# Nanobody substitutions against a DUF3263 domain-containing protein

A tryptophan on one of the target's helices lay at the heart of the binding site, within reach of two of the binder's loops. The target was a DUF3263 domain-containing protein from Actinomycetes, and the binder was a 120-residue nanobody. All complexes described here were modelled, and the binding outcomes are predictions drawn from them, not measurements.

Target sequence: MTTDGHQPLSERDRAIIRAAAGTHRDASEELAALTYASGMSLAKTWQRLAELMADQEAWEAEPVAMDLLQRRRRATGARGRRRSTSGA

Starting nanobody: QVKLQQSGGGLVQPGGSLRLSCAASESILFVLSAGWYRQAPGNQRELVATIEDDDDTNYADSVKGRFTISRDNAKNTVYLQMNNLEPGDTAVYYCNLQELRSWYDLDEYWGQGTQVTVSS

The predicted pose of the binder on its target:
């Protein structure tokens, strides 16, 4: 029996990945599905998803979903920098 | 187009208090976080305080215990209560708001800044 120093990907983590990879009507439906899957706030869900996208075990467990997530993120990054506004 | 309107700065004596306000021009559906940054002449802009969508807060060590960030979602406004002000707090203060348009698309908005001057 071999022991792995890594914990298996949790069911919560898989649910987050699948929600992010899903097709959603709009941002409201997408972000609601993500926070439902995670059971966490939007900020913490977003942070967890970023961690999962850098996690080799997540890629090994969900290779098709992770490839889709990376393609979506790359497309947005190629559009340029975040918008800035100013006010009085 | 979302605009951030800042108010509440000014001149105050050491030990005094000010409250900064930052109001968004329209309702923002998915605010990830809001915050305050400051920049003194000759220095880089530095983080002062943030508040996340679950009200989790973070403060720079130099302001801990003296400053309090809060928000009123009904008014689309974030506040910075600054107590026991010191000359080292003199800076232009900028509000910041991060909107998540999807998990892969983050928009960031900045106010134009408001001057805070702490002087005898």
């Amino acid at each position: 029996m071999t022991t792995d120093g890594h914990q298996p990907l949790s069911e919560r983590d898989r649910a987050i990945i699948r929600a992010a990879a899903g097709t959603h009507r709009d941002a409201s439906e997408e972000l609601a599905a993500l926070t439902y899957a995670s059971g966490m706030s939007l900020a913490k869900t977003w942070q967890r998803l970023a961690e999962l996208m850098a996690d080799q075990e997540a890629w090994e467990a969900e290779p098709v979903a992770m490839d889709l997530l990376q393609r979506r993120r790359r497309a947005t990054g190629a559009r340029g920098r975040r918008r800035s506004t100013s006010g009085a | 187009q979302v605009k951030l309107q800042q108010s509440g700065g000014g001149l105050v004596q050491p030990g005094g208090s000010l409250r900064l306000s930052c109001a968004a021009s329209e309702s923002i559906l998915f605010v990830l976080s809001a915050g305050w940054y400051r920049q003194a002449p000759g220095n880089q802009r530095e983080l002062v305080a943030t508040i996340e969508d679950d009200d989790d807060t973070n403060y720079a060590d130099s302001v801990k215990g003296r400053f309090t960030i809060s928000r009123d979602n009904a008014k689309n406004t974030v506040y910075l209560q600054m107590n026991n002000l010191e000359p080292g707090d003199t800076a232009v203060y900028y509000c910041n708001l991060q909107e998540l348009r999807s998990w892969y698309d983050l928009d960031e908005y900045w106010g134009q800044g408001t001057q805070v001057t702490v002087s005898s």

Numbering is sequential along each chain and follows no antibody scheme. At the start, the binder's L32 (CDR1), L100 and W103 (both CDR3) met that tryptophan, target W46. W103 also lay among target A20, L34, L49, M53 and L69, while acidic CDR2 residues faced target S41 to K44.

## Round 1: F30L/Y104V

Judged against the starting design, the F30L/Y104V variant's predicted hold on the target was looser. In CDR1, F30 had rested against target A27, S28, L31 and L42, whereas leucine reached only L31. In CDR3, valine kept target R73 but exchanged R72 for T76, and neighbouring W103 lost its hydrogen bond to the target's A20 backbone. Smaller side chains probably covered these helices less well, although neither substitution could be blamed individually.

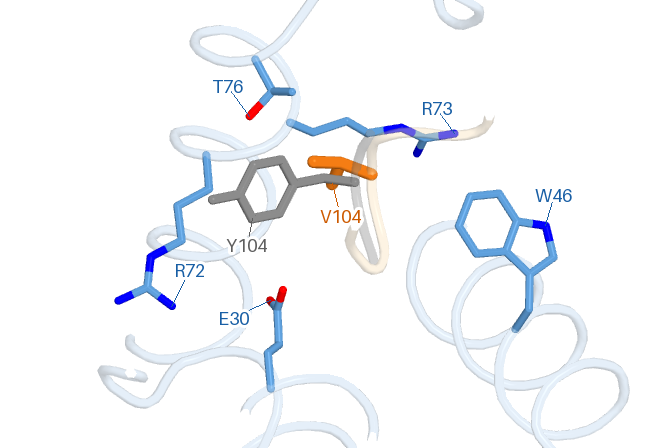
Y104V beside target E30, W46, R72, R73 and T76, with the old side chain in gray, the new one in orange and target residues in blue. Each close-up shows one of several predicted models, with close polar atoms joined by dashes; the text follows the consensus of the predictions, so the two can differ.

## Round 2: L32I/E52L

Versus the running best, L32I/E52L was predicted to be the stronger binder. In CDR1, I32 retained leucine's contacts with target L42, A43 and W46. In CDR2, L52 stayed against target A43 but gave up glutamate's salt bridge to K44, while binder D53 gained a hydrogen bond to target S41. A nonpolar neighbour may have suited A43, with binder D54 and D56 still available to pair with K44. The substitutions were carried forward together, their separate contributions unknown.

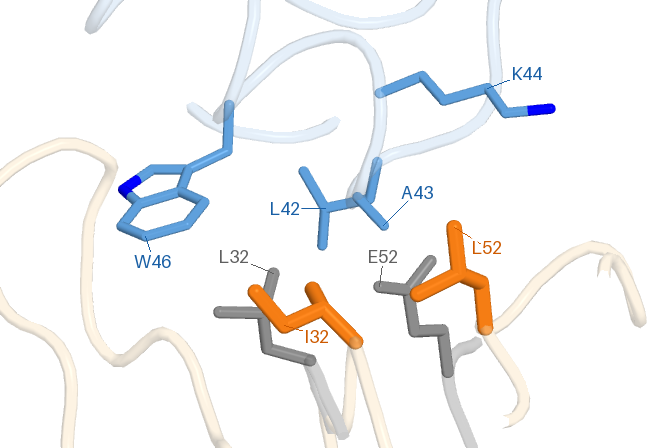
L32I/E52L with target L42, A43, K44 and W46.

## Round 3: D107E

For D107E, the computed strength of binding grew. This CDR3 aspartate had made no lasting contact, and the longer glutamate only grazed target S84. Extending a negative charge towards the arginine-rich tail might have helped, but so faint a contact did not explain the gain. D107E joined the running best.

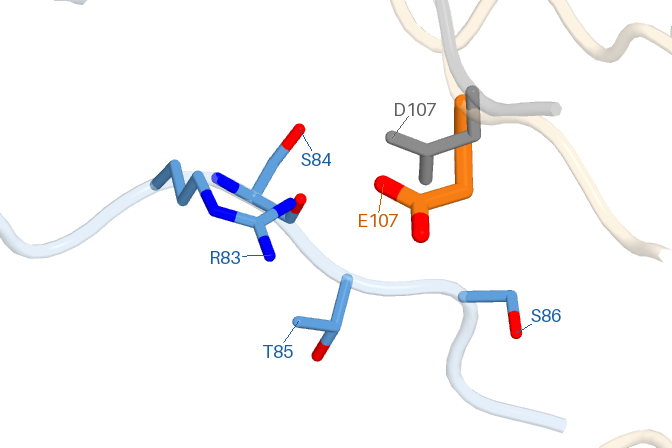
D107E near target R83, S84, T85 and S86.

## Round 4: D53I

The predicted outcome of D53I was a large loss of binding. In CDR2, D53 had hydrogen-bonded to target S41 and to the backbone of L42 and A43. Isoleucine's side chain can form none of these bonds, and the variant could not be placed reliably on the target. The substitution was discarded.

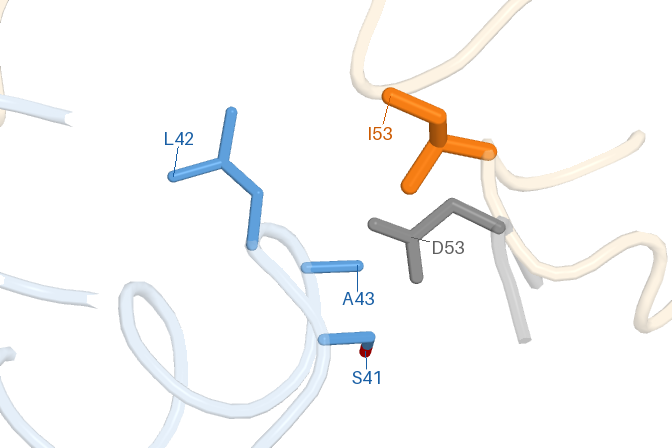
D53I with target S41, L42 and A43.

## Round 5: E99R

With E99R in place, the modelled binder appeared to underperform the running best. Neither residue at this CDR3 position touched the target consistently, although binder D53 lost its bond to target S41 and W103 shifted its contacts. Reversing the charge may have been unfavourable near a basic target, or may have disturbed the loop.

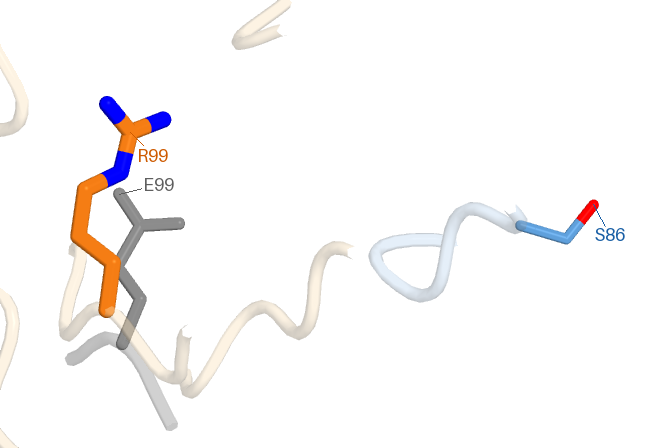
E99R near target S86.

## Round 6: Y104G

On Y104G, the prediction was that binding went down sharply. Tyrosine had lain against target R72, R73 and T76, whereas glycine merely brushed W46 and T76. Binder W103 also lost its hydrogen bonds to target A20 and W46 and its contact with L34. The ring therefore seemed both to cover the helix and to steady its neighbour, and glycine's flexibility may have added to the cost.

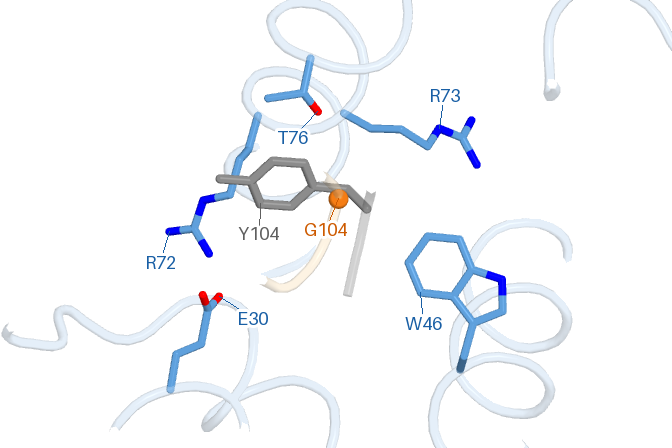
Y104G with target E30, W46, R72, R73 and T76.

## Round 7: S33A/Y104S

Judged against the running best, the S33A/Y104S variant's computed hold was looser. Position 33 in CDR1 stayed out of steady contact. S104 touched target R73 and hydrogen-bonded to T76, but no longer reached R72. The new bond probably failed to compensate for the missing ring, though an effect of S33A could not be excluded.

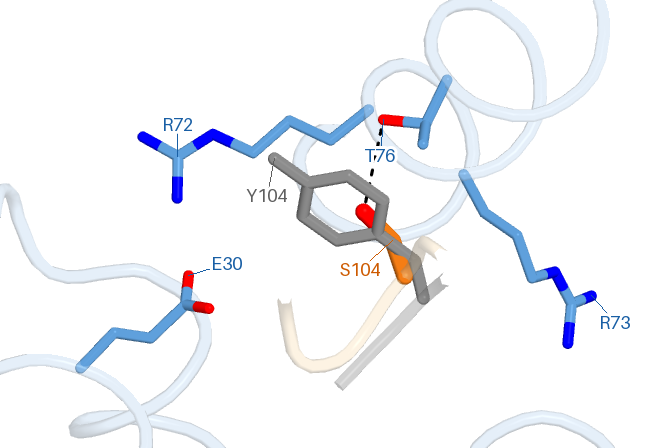
Y104S with target E30, R72, R73 and T76.

## Round 8: D53Y

Versus the running best, D53Y was predicted to be a much weaker binder. As with isoleucine, no dependable binding arrangement emerged. Tyrosine can hydrogen-bond, but its hydroxyl sits beyond a bulky ring and presumably could not reproduce aspartate's close fit to target S41, L42 and A43.

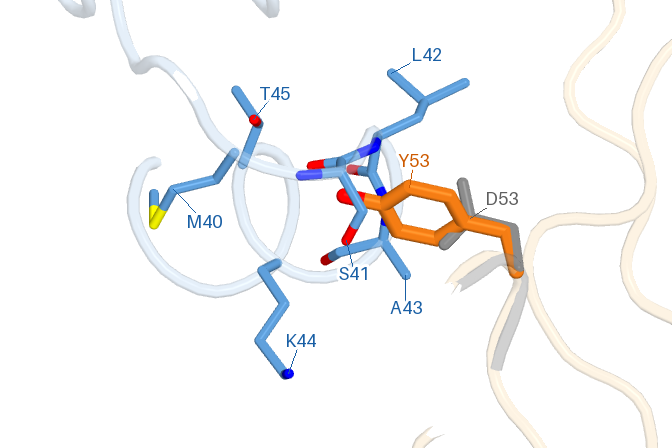
D53Y, laid onto the earlier design's pose, with target M40 to T45.

## Round 9: N58T

For N58T, the predicted strength of binding persisted. Neither asparagine nor threonine at this CDR2 position engaged the target, consistent with a neutral exchange of small polar residues. The running best kept N58.

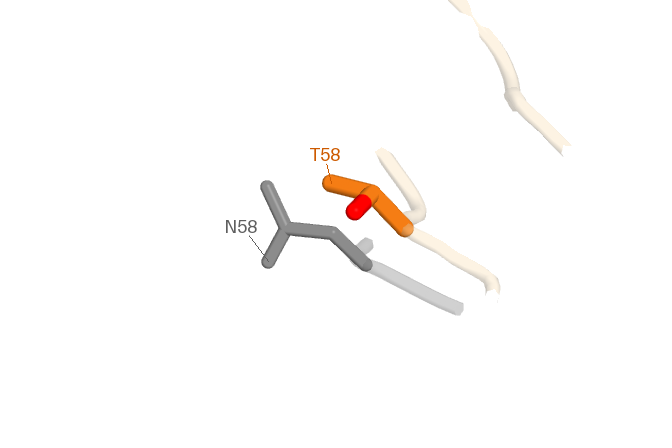
N58T, with no target residue close enough to be drawn.

## Round 10: A34K

The computed outcome of A34K was no real change in binding. This CDR1 position made no regular target contact before or after, which probably let it tolerate a long, charged side chain. It was not carried forward.

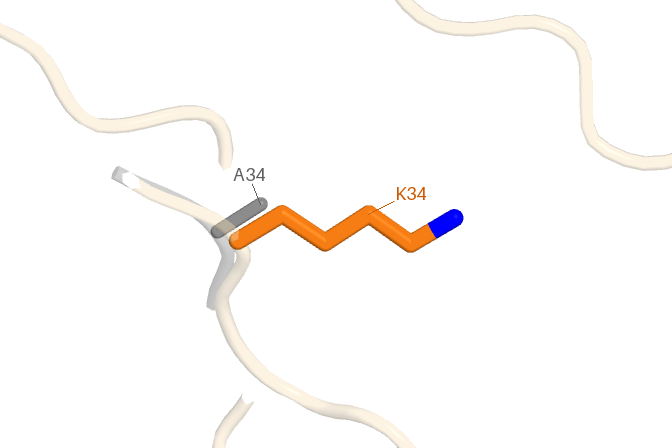
A34K, with no target residue near enough to show.

## Round 11: E26V

With E26V in place, the binder was expected to underperform the running best. Neither side chain at this CDR1 position held a target contact. Elsewhere, binder D53 lost its bond to target S41 and W103 gained one to E30. The contacts offered no clear cause, leaving loop shape or the lost negative charge as possibilities.

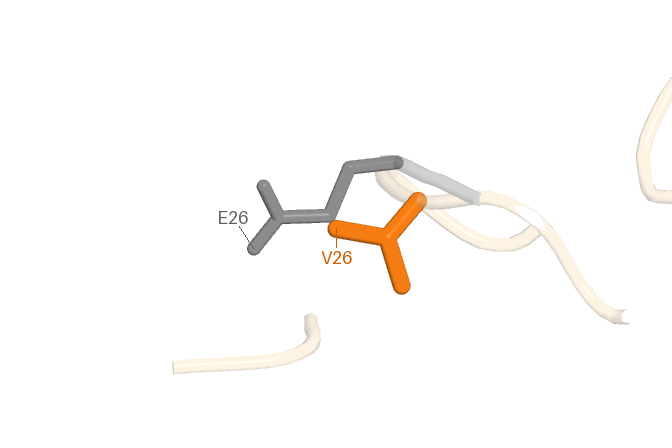
E26V, with the old binder laid onto the new pose and no target residue close enough to be drawn.

## Round 12: E99R/Y104S

On E99R/Y104S, predicted binding went down. R99 again found no stable partner, and S104 again bonded to target T76 while relinquishing R72. Since E99R had been unfavourable alone, the loss could not be assigned to serine, which evidently did not rescue it.

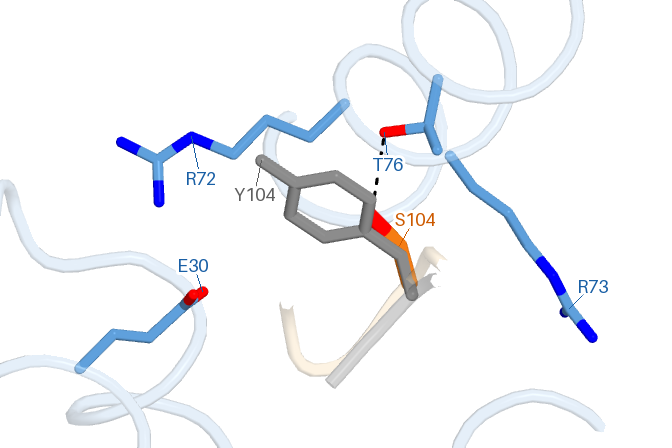
Y104S alongside target E30, R72, R73 and T76.

## Round 13: F30V/L52M

Judged against the running best, the F30V/L52M variant's modelled hold was far looser. F30 had spanned target S28, L31 and L42, but valine retained only L42. Methionine scarcely met target A43, against which L52 had packed. Thinner packing in both CDR1 and CDR2 plausibly caused the loss, in unknown shares, despite new hydrogen bonds from CDR3 to target E30.

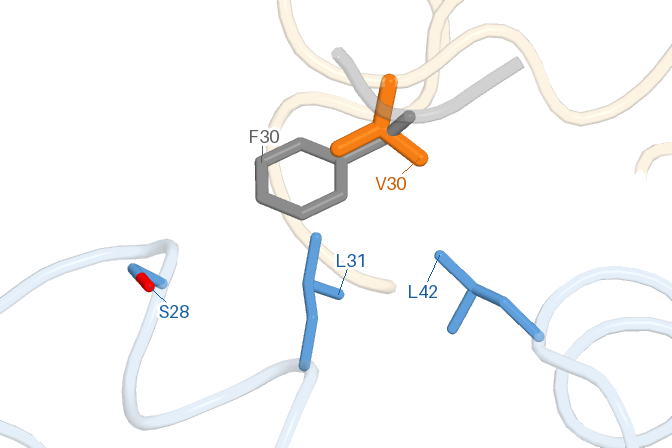
F30V with target S28, L31 and L42.

## Round 14: R101H

Versus the running best, R101H was probably an equally good binder in the models. Arginine and histidine each only skimmed target A27, suggesting that this CDR3 side chain contributed little. R101 was retained.

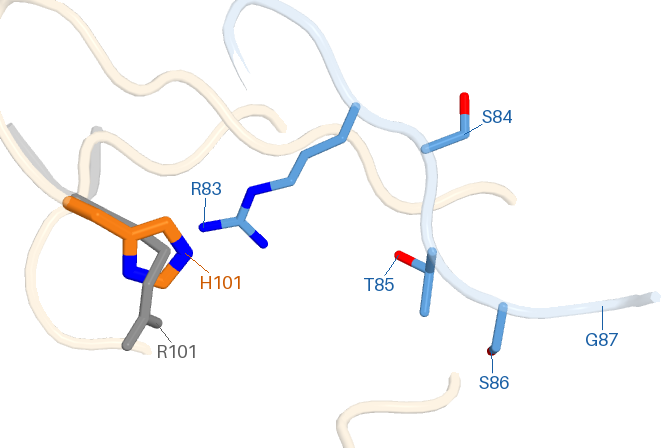
R101H near target R83 to G87.

## Round 15: D53S

For D53S, the computed strength of binding shrank greatly. Serine preserved the hydrogen bond to the target's A43 backbone but lost those to S41 and L42. Small size and polarity were thus apparently insufficient. Taken with isoleucine and tyrosine, this suggested a need for aspartate's compact carboxylate, which can accept several hydrogen bonds at a helix's amino end.

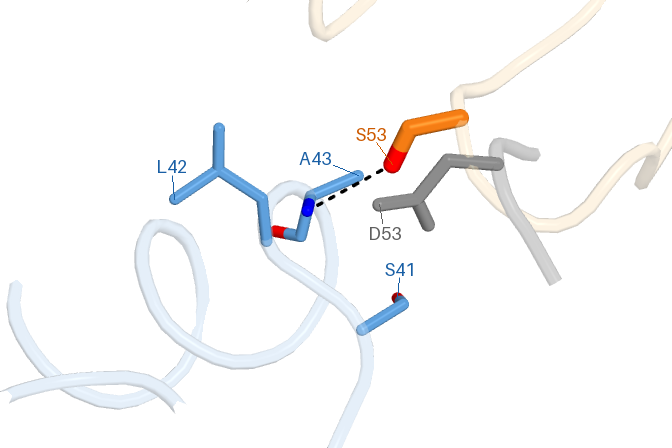
D53S with target S41, L42 and A43.

## Round 16: D105F/Y109F

The predicted outcome of D105F/Y109F was a loss of binding. In the running best, neither CDR3 position had a settled contact. F105 only glanced against target G80, R81 and R82, and F109 remained unengaged. Trading an acid for an exposed ring near arginines may have been costly, but the substitutions were not separated.

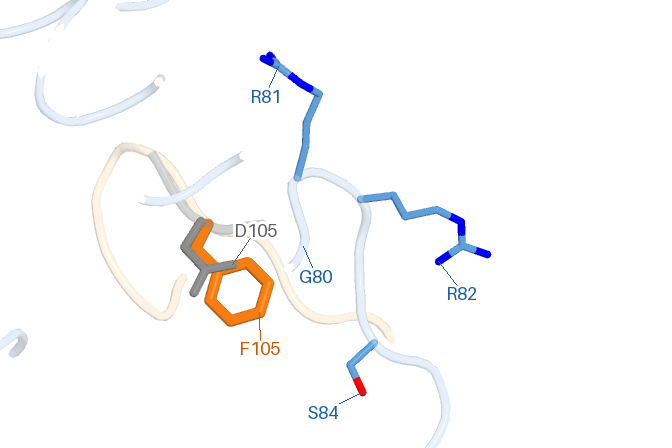
D105F near target G80, R81, R82 and S84.

## Round 17: E107M

With E107M in place, the modelled binder appeared to match the running best. Where glutamate had grazed target S84, methionine packed against R82, and binder E108 and W110 formed backbone hydrogen bonds with S84. These additions brought no net benefit, perhaps because the tail was flexible, and E107 was kept. The tie suggested that side-chain length might matter more here than charge.

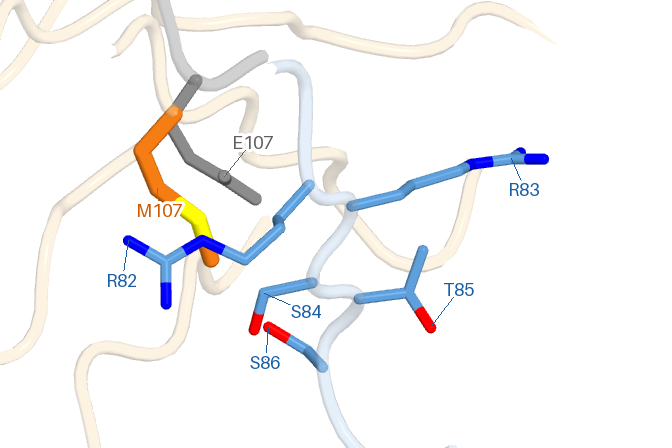
E107M with target R82 to S86.

## The resulting design

The best design overall carried L32I/E52L/D107E. It was predicted to bind better than the starting nanobody, with moderate confidence in its modelled interface.

Final sequence: QVKLQQSGGGLVQPGGSLRLSCAASESILFVISAGWYRQAPGNQRELVATILDDDDTNYADSVKGRFTISRDNAKNTVYLQMNNLEPGDTAVYYCNLQELRSWYDLEEYWGQGTQVTVSS

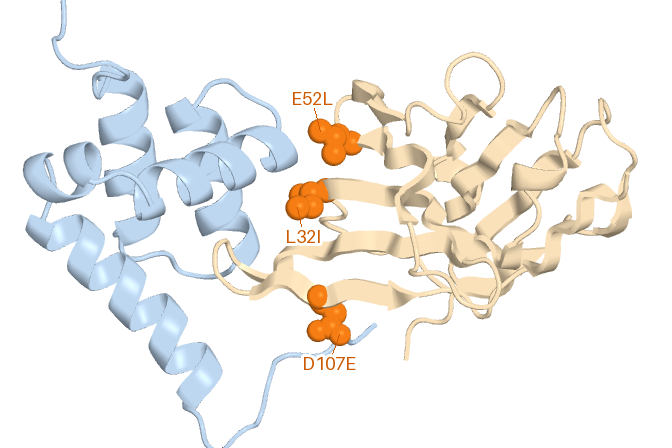
The final complex, with the target in pale blue, the binder in pale orange and side chains differing from the start as orange spheres.

## What the target wanted from a binder

The predictions favored aspartate at binder position 53, bonded to target S41, L42 and A43, and a large aromatic residue at 104, across R72, R73 and T76. They also favored keeping F30 against target L31 and L42, although it was only ever replaced alongside another residue. I32 and L52 were preferred as a pair, providing branched nonpolar surface around target A43. Binder W103 in its hydrophobic pocket, L100 against target W46, and D54 and D56 opposite K44 were never varied, so their importance was inferred from contacts alone.

At the periphery, the predictions favored glutamate or methionine over aspartate at 107 and tolerated the changes tried at 34, 58 and 101. They argued against replacing D53, shrinking F30 or Y104, and removing the acids at 26, 99 and possibly 105, even though those acids made no steady contact with the target in the final design.